# Fitting a nanobody to a DUF4926 domain

The surface this nanobody covers is built mostly from β-strands, which offer hydrophobic side chains for packing and backbone groups for hydrogen bonding. It belongs to a DUF4926 domain-containing protein from Gemmataceae. All structures and outcomes here are computer predictions, not laboratory measurements.

Target sequence: MHTLVAHTKFTFGDRVRFDSEVQKCNGTGEILAITVEVDGSINYLISVPDTEYLYAGILEEEIALLEKDE

Starting nanobody: QVQLVESGGGVVQTGDSLMLSCTVSGHVSSNNDYGWFRQTPRKQREFVAAILIAYNITIYGNSVKGRFTVSRDNAKNMVYLRMNSLKPEDTAVYFCAVWADIYRMSLNAIGVDYWGQGTQVTVSS

This is the structural model for those sequences.
């Protein structure tokens, strides 16, 4: 059994907005997964409502937390 | 090159169960994601289910949540869709789909890299 500790700006279930030039996508959604790459970098899998839209590889700098009303 | 062959479609009654199979062959990587879409005449292909291999996550369309289950048999290179409690509105051509990219995880029809030819499912009232 191994334990991984990572410091991330966002966590599972966070409602966020994102705008990614690299992935050529934007929107609002929910953090579904967090990836720690071999070099220690962090990216996110974001689920957009209705589950027909799922965006992977979104970088922390491309994301902002939505408040409860947004 | 990846080839997808669906099977298991047919005519069933409302409330029945059916399992679709998709045989995946060709050059397949461990990072591929697999899924199912369906299409009725005059409509765009609708997302049904996906299995995200790298995350070990299954995702379902709202209209099928709780009734359908997607799974993979890695040893046989097979993807399955178990459909329970079928309704007439589930009548469609079902397509197996593969997203083949180690950097791309967008799971919509635009992002699909490979499609099967489809298998017809007809649910009678």

Residues are numbered sequentially along each chain, not by an antibody scheme. At the start, the binder's CDR2 loop rests L52 on target L54, Y55 on target A33 and L45, and I57 on target L32. Each round alters the binder in the working design, the best so far, and only improvements are carried forward.

## S106R/N108S

In the binder's CDR3, S106 has no steady contact and N108 grazes target E52. Is the S106R/N108S variant predicted to bind worse?

No, better, and it becomes the working design. Binder R106 lies against target Y53, while S108 still only grazes target E52. Arginine's long, flat-ended side chain suits an aromatic ring and may explain the gain, though neither substitution is tested alone.

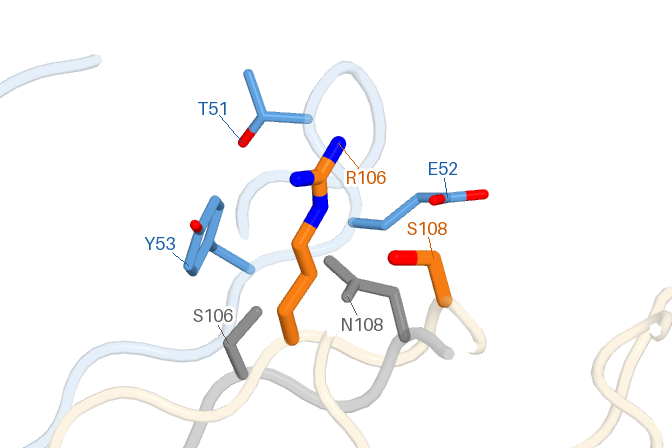
S106R/N108S near target T51, E52 and Y53, with the old binder laid onto the new pose, old side chains gray, new ones orange and target residues blue. The close-ups each come from a single predicted structure, whose polar contacts are dashed; the discussion ignores those that don't recur across predictions.

## N32Y/Y34V

Binder N32 and Y34, in CDR1, have no lasting hold on the target. Is the interaction likely to be reinforced by N32Y/Y34V?

No, it is likely undermined, and the variant has no reliable pose. Contacts do not explain this; these residues may help shape the binding loops.

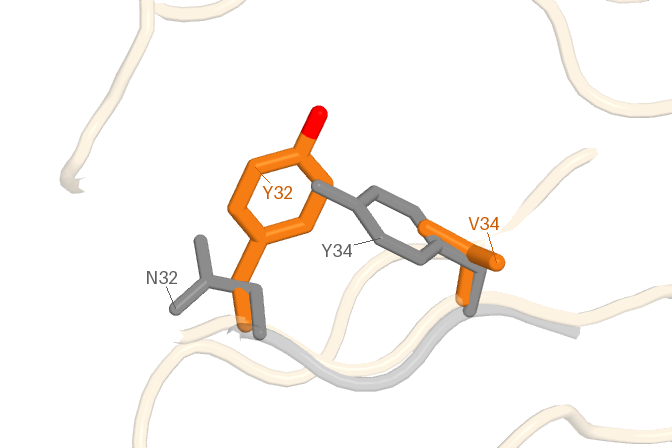
N32Y/Y34V, with no target residue close enough to draw.

## I57E/M105L

Binder I57 now brushes target L32 and A33, while M105 in CDR3 packs against target L54 and hydrogen-bonds to it, backbone to backbone. How does I57E/M105L look for predicted binding?

Very poor: binding deteriorates sharply, with no convincing pose. Glutamate would bring charge to a hydrophobic patch, a plausible cost, though leucine may contribute.

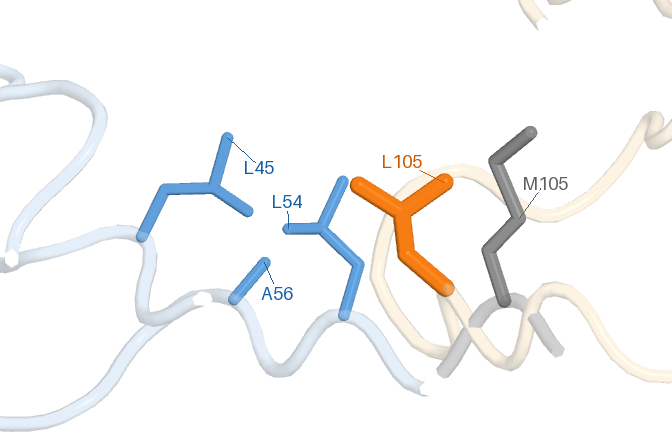
M105L near target L45, L54 and A56.

## I59R/M105F

Binder I59, in CDR2, and M105 both lean on target L54. How does I59R/M105F alter the modelled interaction?

It is greatly diminished, and the binder's placement becomes uncertain. A charge and a rigid ring may both sit badly around this leucine.

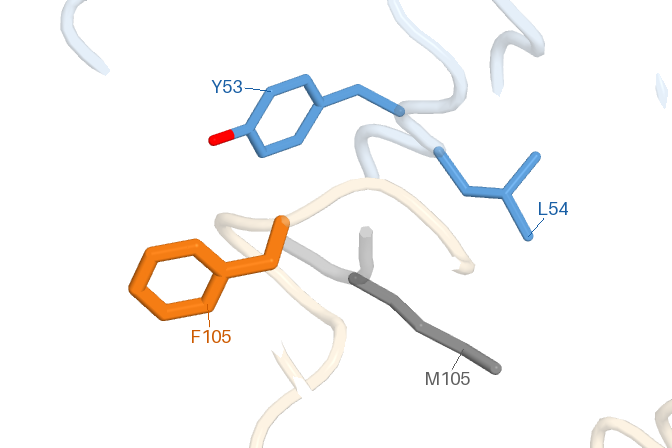
M105F near target Y53 and L54, with the variant laid onto the earlier pose.

## Y55F/R104I/R106D

Binder Y55 covers target A33 and L45, and R106 meets target Y53. Binder R104, in CDR3, hydrogen-bonds to the backbone of target Q23 and K24 and lies against target Y53 and Y55. Does Y55F/R104I/R106D gain or lose predicted affinity?

It loses a great deal, leaving no trustworthy pose. Isoleucine cannot supply arginine's side-chain hydrogen bonds, and aspartate would put a negative charge near target E52. Either could obscure the effect of Y55F.

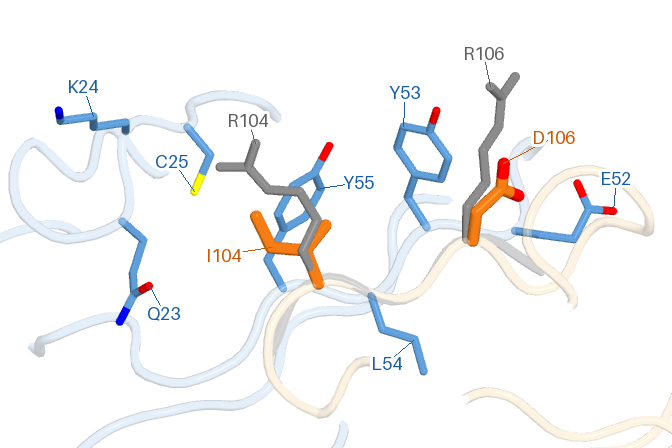
R104I/R106D near target Q23, K24, E52, Y53 and Y55.

## Y55H/S108G

Binder Y55 sits on target A33 and L45, and S108 skims target E52. Is Y55H/S108G predicted to bind worse than the working design?

Yes, far worse, with no dependable pose. Histidine may fit the patch less well, or glycine may loosen CDR3.

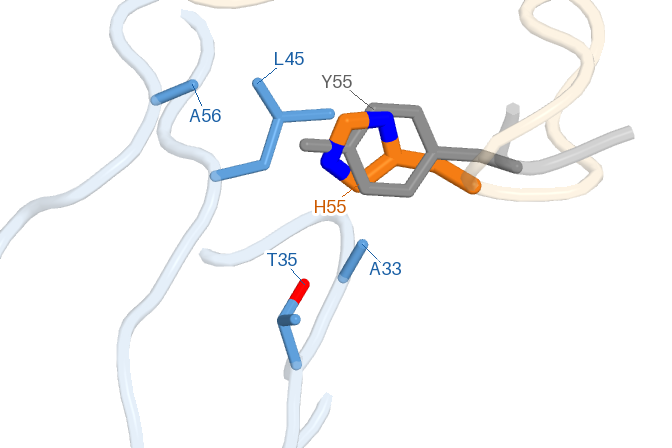
Y55H near target A33, T35, L45 and A56.

## R104I/L107V

Binder R104 bridges target Q23, K24, Y53 and Y55. Further along CDR3, L107 shares a backbone hydrogen bond with target E52 and touches target L54. Is R104I/L107V expected to bind worse?

Yes, much worse, and no clear pose emerges. Losing the arginine is again a likely cause, and the shorter valine may not reach target L54.

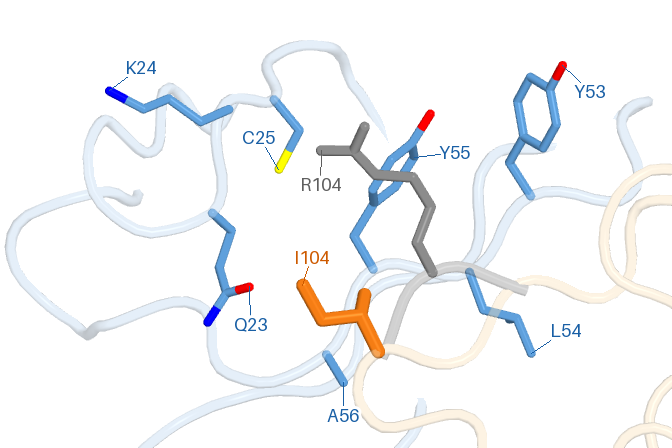
R104I near target Q23, K24, Y53 and Y55.

## Y55L/R104Y

Binder Y55 contacts target A33 and L45, while R104 bonds to the target backbone at Q23 and K24. Is Y55L/R104Y likely to reinforce the interaction?

No, it is likely undermined severely, with the pose unresolved. Tyrosine offers a ring but probably cannot reproduce arginine's spread of hydrogen bonds. The leucine's share is unknown.

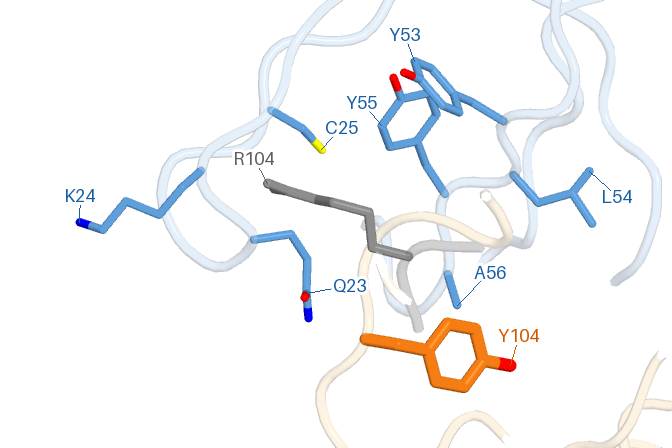
R104Y near target Q23, K24, Y53 and Y55.

## L52P/I102T/S108Q

Binder L52 rests on target L54, and in CDR3, I102 and S108 lightly touch target A56 and E52, respectively. How does L52P/I102T/S108Q look for modelled binding?

Very poor: binding falls steeply and the pose is unreliable. Proline could distort CDR2 while removing a hydrophobic contact, but three changes blur the cause.

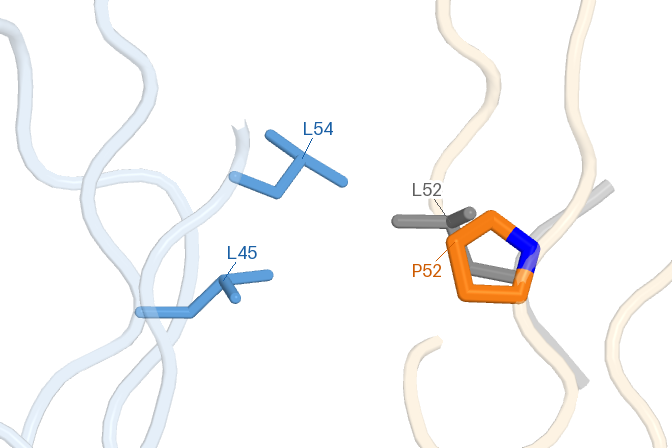
L52P near target L45 and L54.

## R104Q/L107I/S108G

Binder R104 ties into the backbone of target Q23 and K24, L107 meets target E52 and L54, and S108 grazes target E52. What does R104Q/L107I/S108G do to the predicted interaction?

It weakens it drastically, leaving no credible pose. Glutamine can donate hydrogen bonds but is shorter and uncharged, so polarity alone may not replace arginine. The other substitutions could also matter.

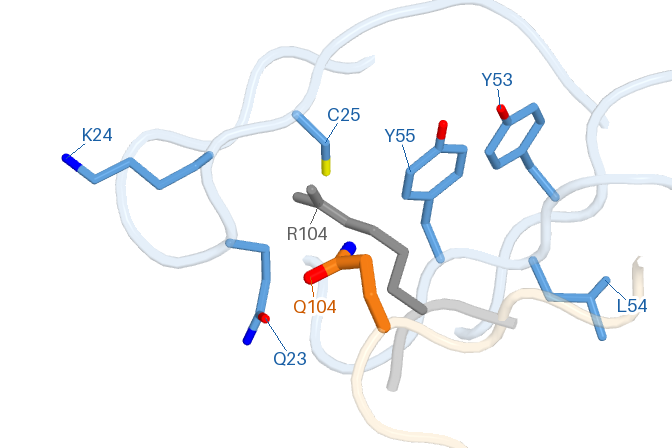
R104Q near target Q23, K24, Y53 and Y55.

## I59F/S108A

Binder I59 presses on target L54, and S108 sits at the fringe of target E52. Does I59F/S108A gain or lose computed affinity?

It loses heavily, and the binder finds no settled position. Contacts offer little explanation: the ring may fit awkwardly, or serine's hydroxyl may support CDR3.

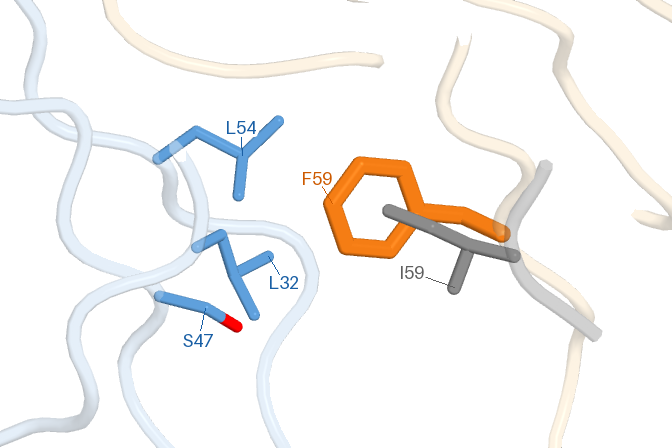
I59F near target L32, S47 and L54.

## I57L/M105I/A109P

Binder I57 brushes target L32 and A33, M105 packs and bonds with target L54, and A109 in CDR3 has no steady contact. Is I57L/M105I/A109P predicted to bind worse than the working design?

No, it is better, and all three substitutions are kept. Binder L57 settles against target L32, I105 retains the backbone bond to target L54, and P109 stays off the target. Leucine may improve packing, while strand-favoring isoleucine and rigid proline may steady CDR3; their contributions cannot be separated.

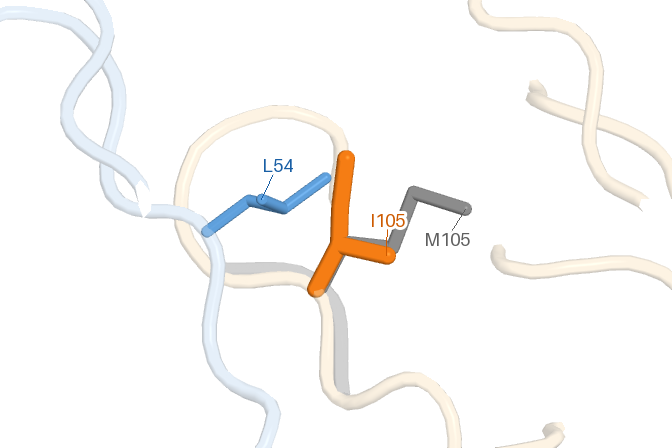
M105I beside target L54.

## Y55Q/I59Y

Binder Y55 covers target A33 and L45, while I59 now only skims target L32 and L54. Is Y55Q/I59Y expected to bind worse?

No, about equally, so the working design stands. Binder Q55 keeps both contacts, and Y59 packs against target L32 and L54. Binder L52 also reaches target L45, and Y103 reaches target Q23. A ring therefore seems neither essential at binder position 55 nor forbidden at 59, although a loss and a gain could be cancelling.

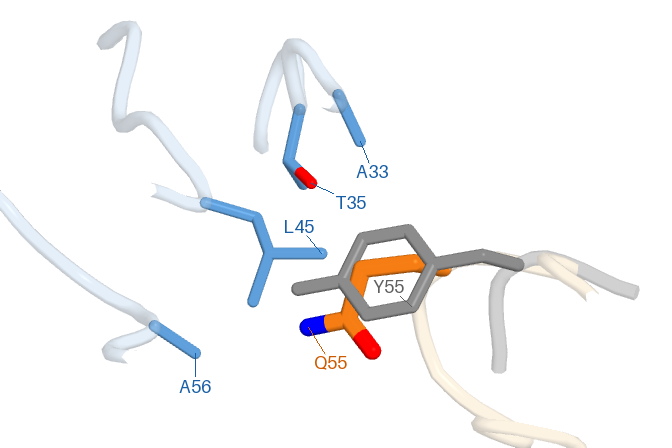
Y55Q near target A33, T35, L45 and A56.

## L57N/I102V

Binder L57 lies against target L32, and I102 just reaches target A56. Is L57N/I102V likely to strengthen the interaction?

No, it is likely much weakened, with no reliable pose. Asparagine, like glutamate earlier, is probably a poor partner for target L32, though the smaller valine is not cleared.

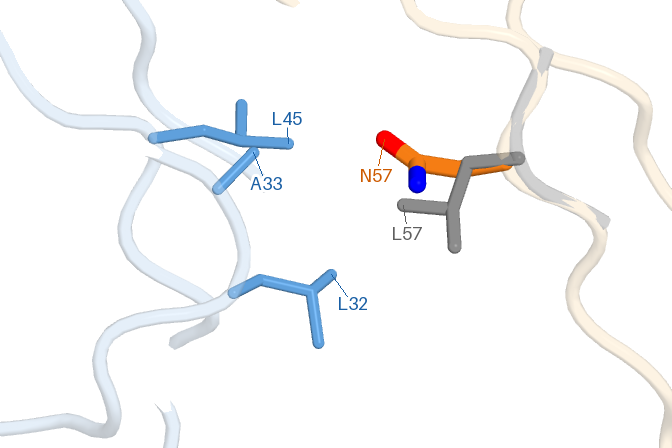
L57N near target L32, A33 and L45, with the variant laid onto the earlier pose.

## I102S/Y103D

Binder I102 brushes target A56, while its CDR3 neighbor Y103 packs against that alanine and shares a backbone hydrogen bond with it. How does I102S/Y103D look for predicted binding?

Very poor: binding drops sharply and the pose is in doubt. Both changes remove nonpolar surface, and aspartate favors strands poorly, which may disturb the backbone pairing.

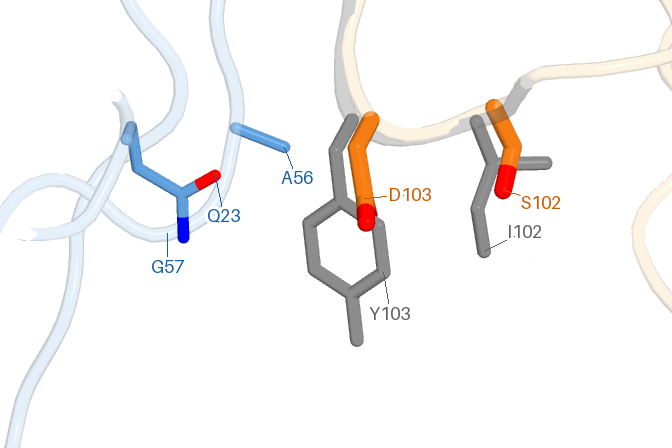
I102S/Y103D near target Q23, A56 and G57.

## A54R/Y55F

In the binder's CDR2, A54 makes no steady contact and Y55 rests on target A33 and L45. How does A54R/Y55F alter the modelled interaction?

It is greatly enhanced, and this becomes the working design. Binder F55 extends its packing to target A56, which R54 also grazes. Elsewhere, binder Y103 meets target Q23 and R106 hydrogen-bonds to the backbone of target T51.

Shedding the hydroxyl may let the ring nestle into the nonpolar patch, though R54 could share the credit. The earlier loss involving Y55F probably came from the accompanying arginine replacements.

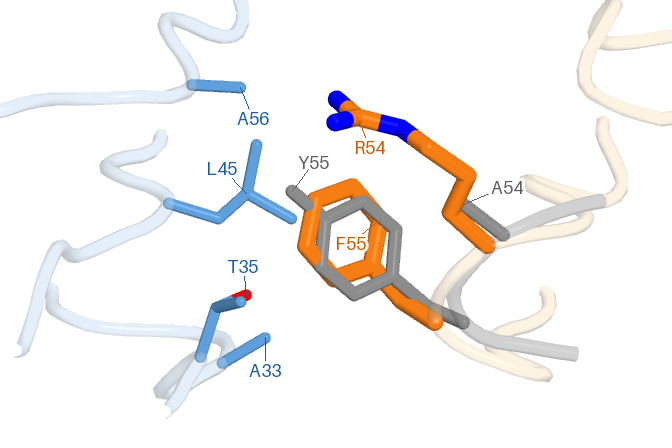
A54R/Y55F near target A33, T35, L45 and A56.

## L52K/F55L

Binder L52 contacts target L54, and F55 spans target A33, L45 and A56. Does L52K/F55L gain or lose predicted affinity?

It loses a great deal, and no convincing pose remains. Lysine would bring charge against a leucine, while the new leucine may cover less of the patch than phenylalanine does.

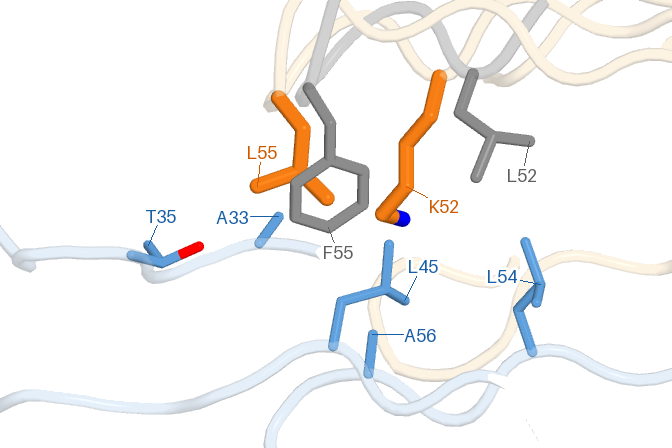
L52K/F55L near target A33, L45, L54 and A56.

## L57G/R106S

Binder L57 leans on target L32, while R106 lies against target Y53 and bonds to target T51. Is L57G/R106S predicted to bind worse than the working design?

Yes, far worse, with an uncertain pose. Glycine leaves no side chain for target L32, and serine probably lacks the reach for arginine's contacts.

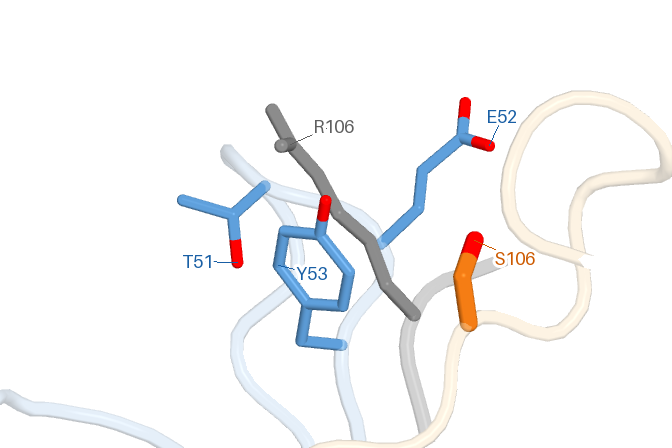
R106S near target T51, E52 and Y53.

## L52G/F55I

Binder L52 sits against target L54, and F55 against target A33, L45 and A56. Is L52G/F55I expected to bind worse?

Yes, much worse, without a dependable pose. Trimming both side chains probably costs CDR2 much of its hydrophobic grip.

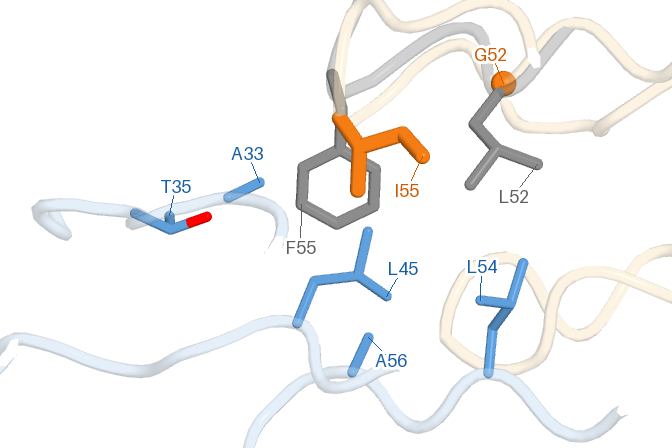
L52G/F55I near target A33, L45, L54 and A56, with the variant laid onto the earlier pose.

## What this target wants

The best design carries A54R/Y55F/I57L/M105I/S106R/N108S/A109P. It is predicted to bind far better than the starting nanobody, with a confidently modelled interface.

Its sequence: QVQLVESGGGVVQTGDSLMLSCTVSGHVSSNNDYGWFRQTPRKQREFVAAILIRFNLTIYGNSVKGRFTVSRDNAKNMVYLRMNSLKPEDTAVYFCAVWADIYRIRLSPIGVDYWGQGTQVTVSS

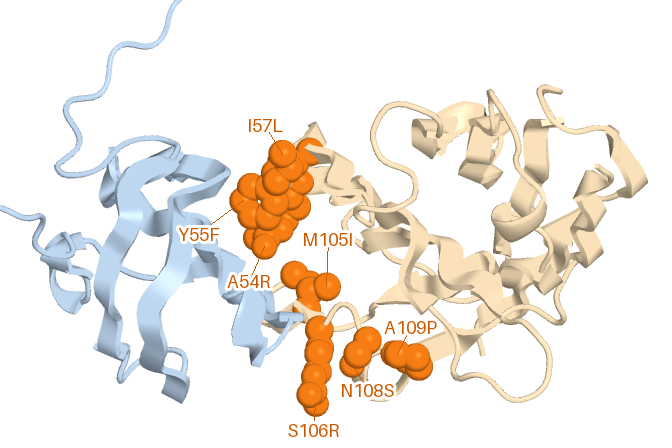
The whole final complex, with the target pale blue, the binder pale orange and side chains that differ from the start as orange spheres.

The predictions favor a binder whose CDR3 pairs with a target strand: Y103, I105 and L107 make backbone bonds to target A56, L54 and E52, respectively, and add aromatic or aliphatic packing. Between them, the binder's long, hydrogen-bonding R104 and R106 lie against target Y53 and reach the target backbone, R104 at Q23 and K24, and R106 at T51.

In CDR2, they favor hydrophobic cover: binder L52 and I59 on target L54, L57 on target L32, and F55 across target A33, L45 and A56. Binder Q55 and Y59 are tolerated together, without a gain.

They disfavor replacing binder R104, shortening R106, stripping Y103 of its ring, or putting charged, polar or tiny residues at binder positions 52 and 57. Variants that change binder I102, L107 or the CDR1 pair also fare worse. Because every round combines substitutions, these preferences remain inferences about individual positions.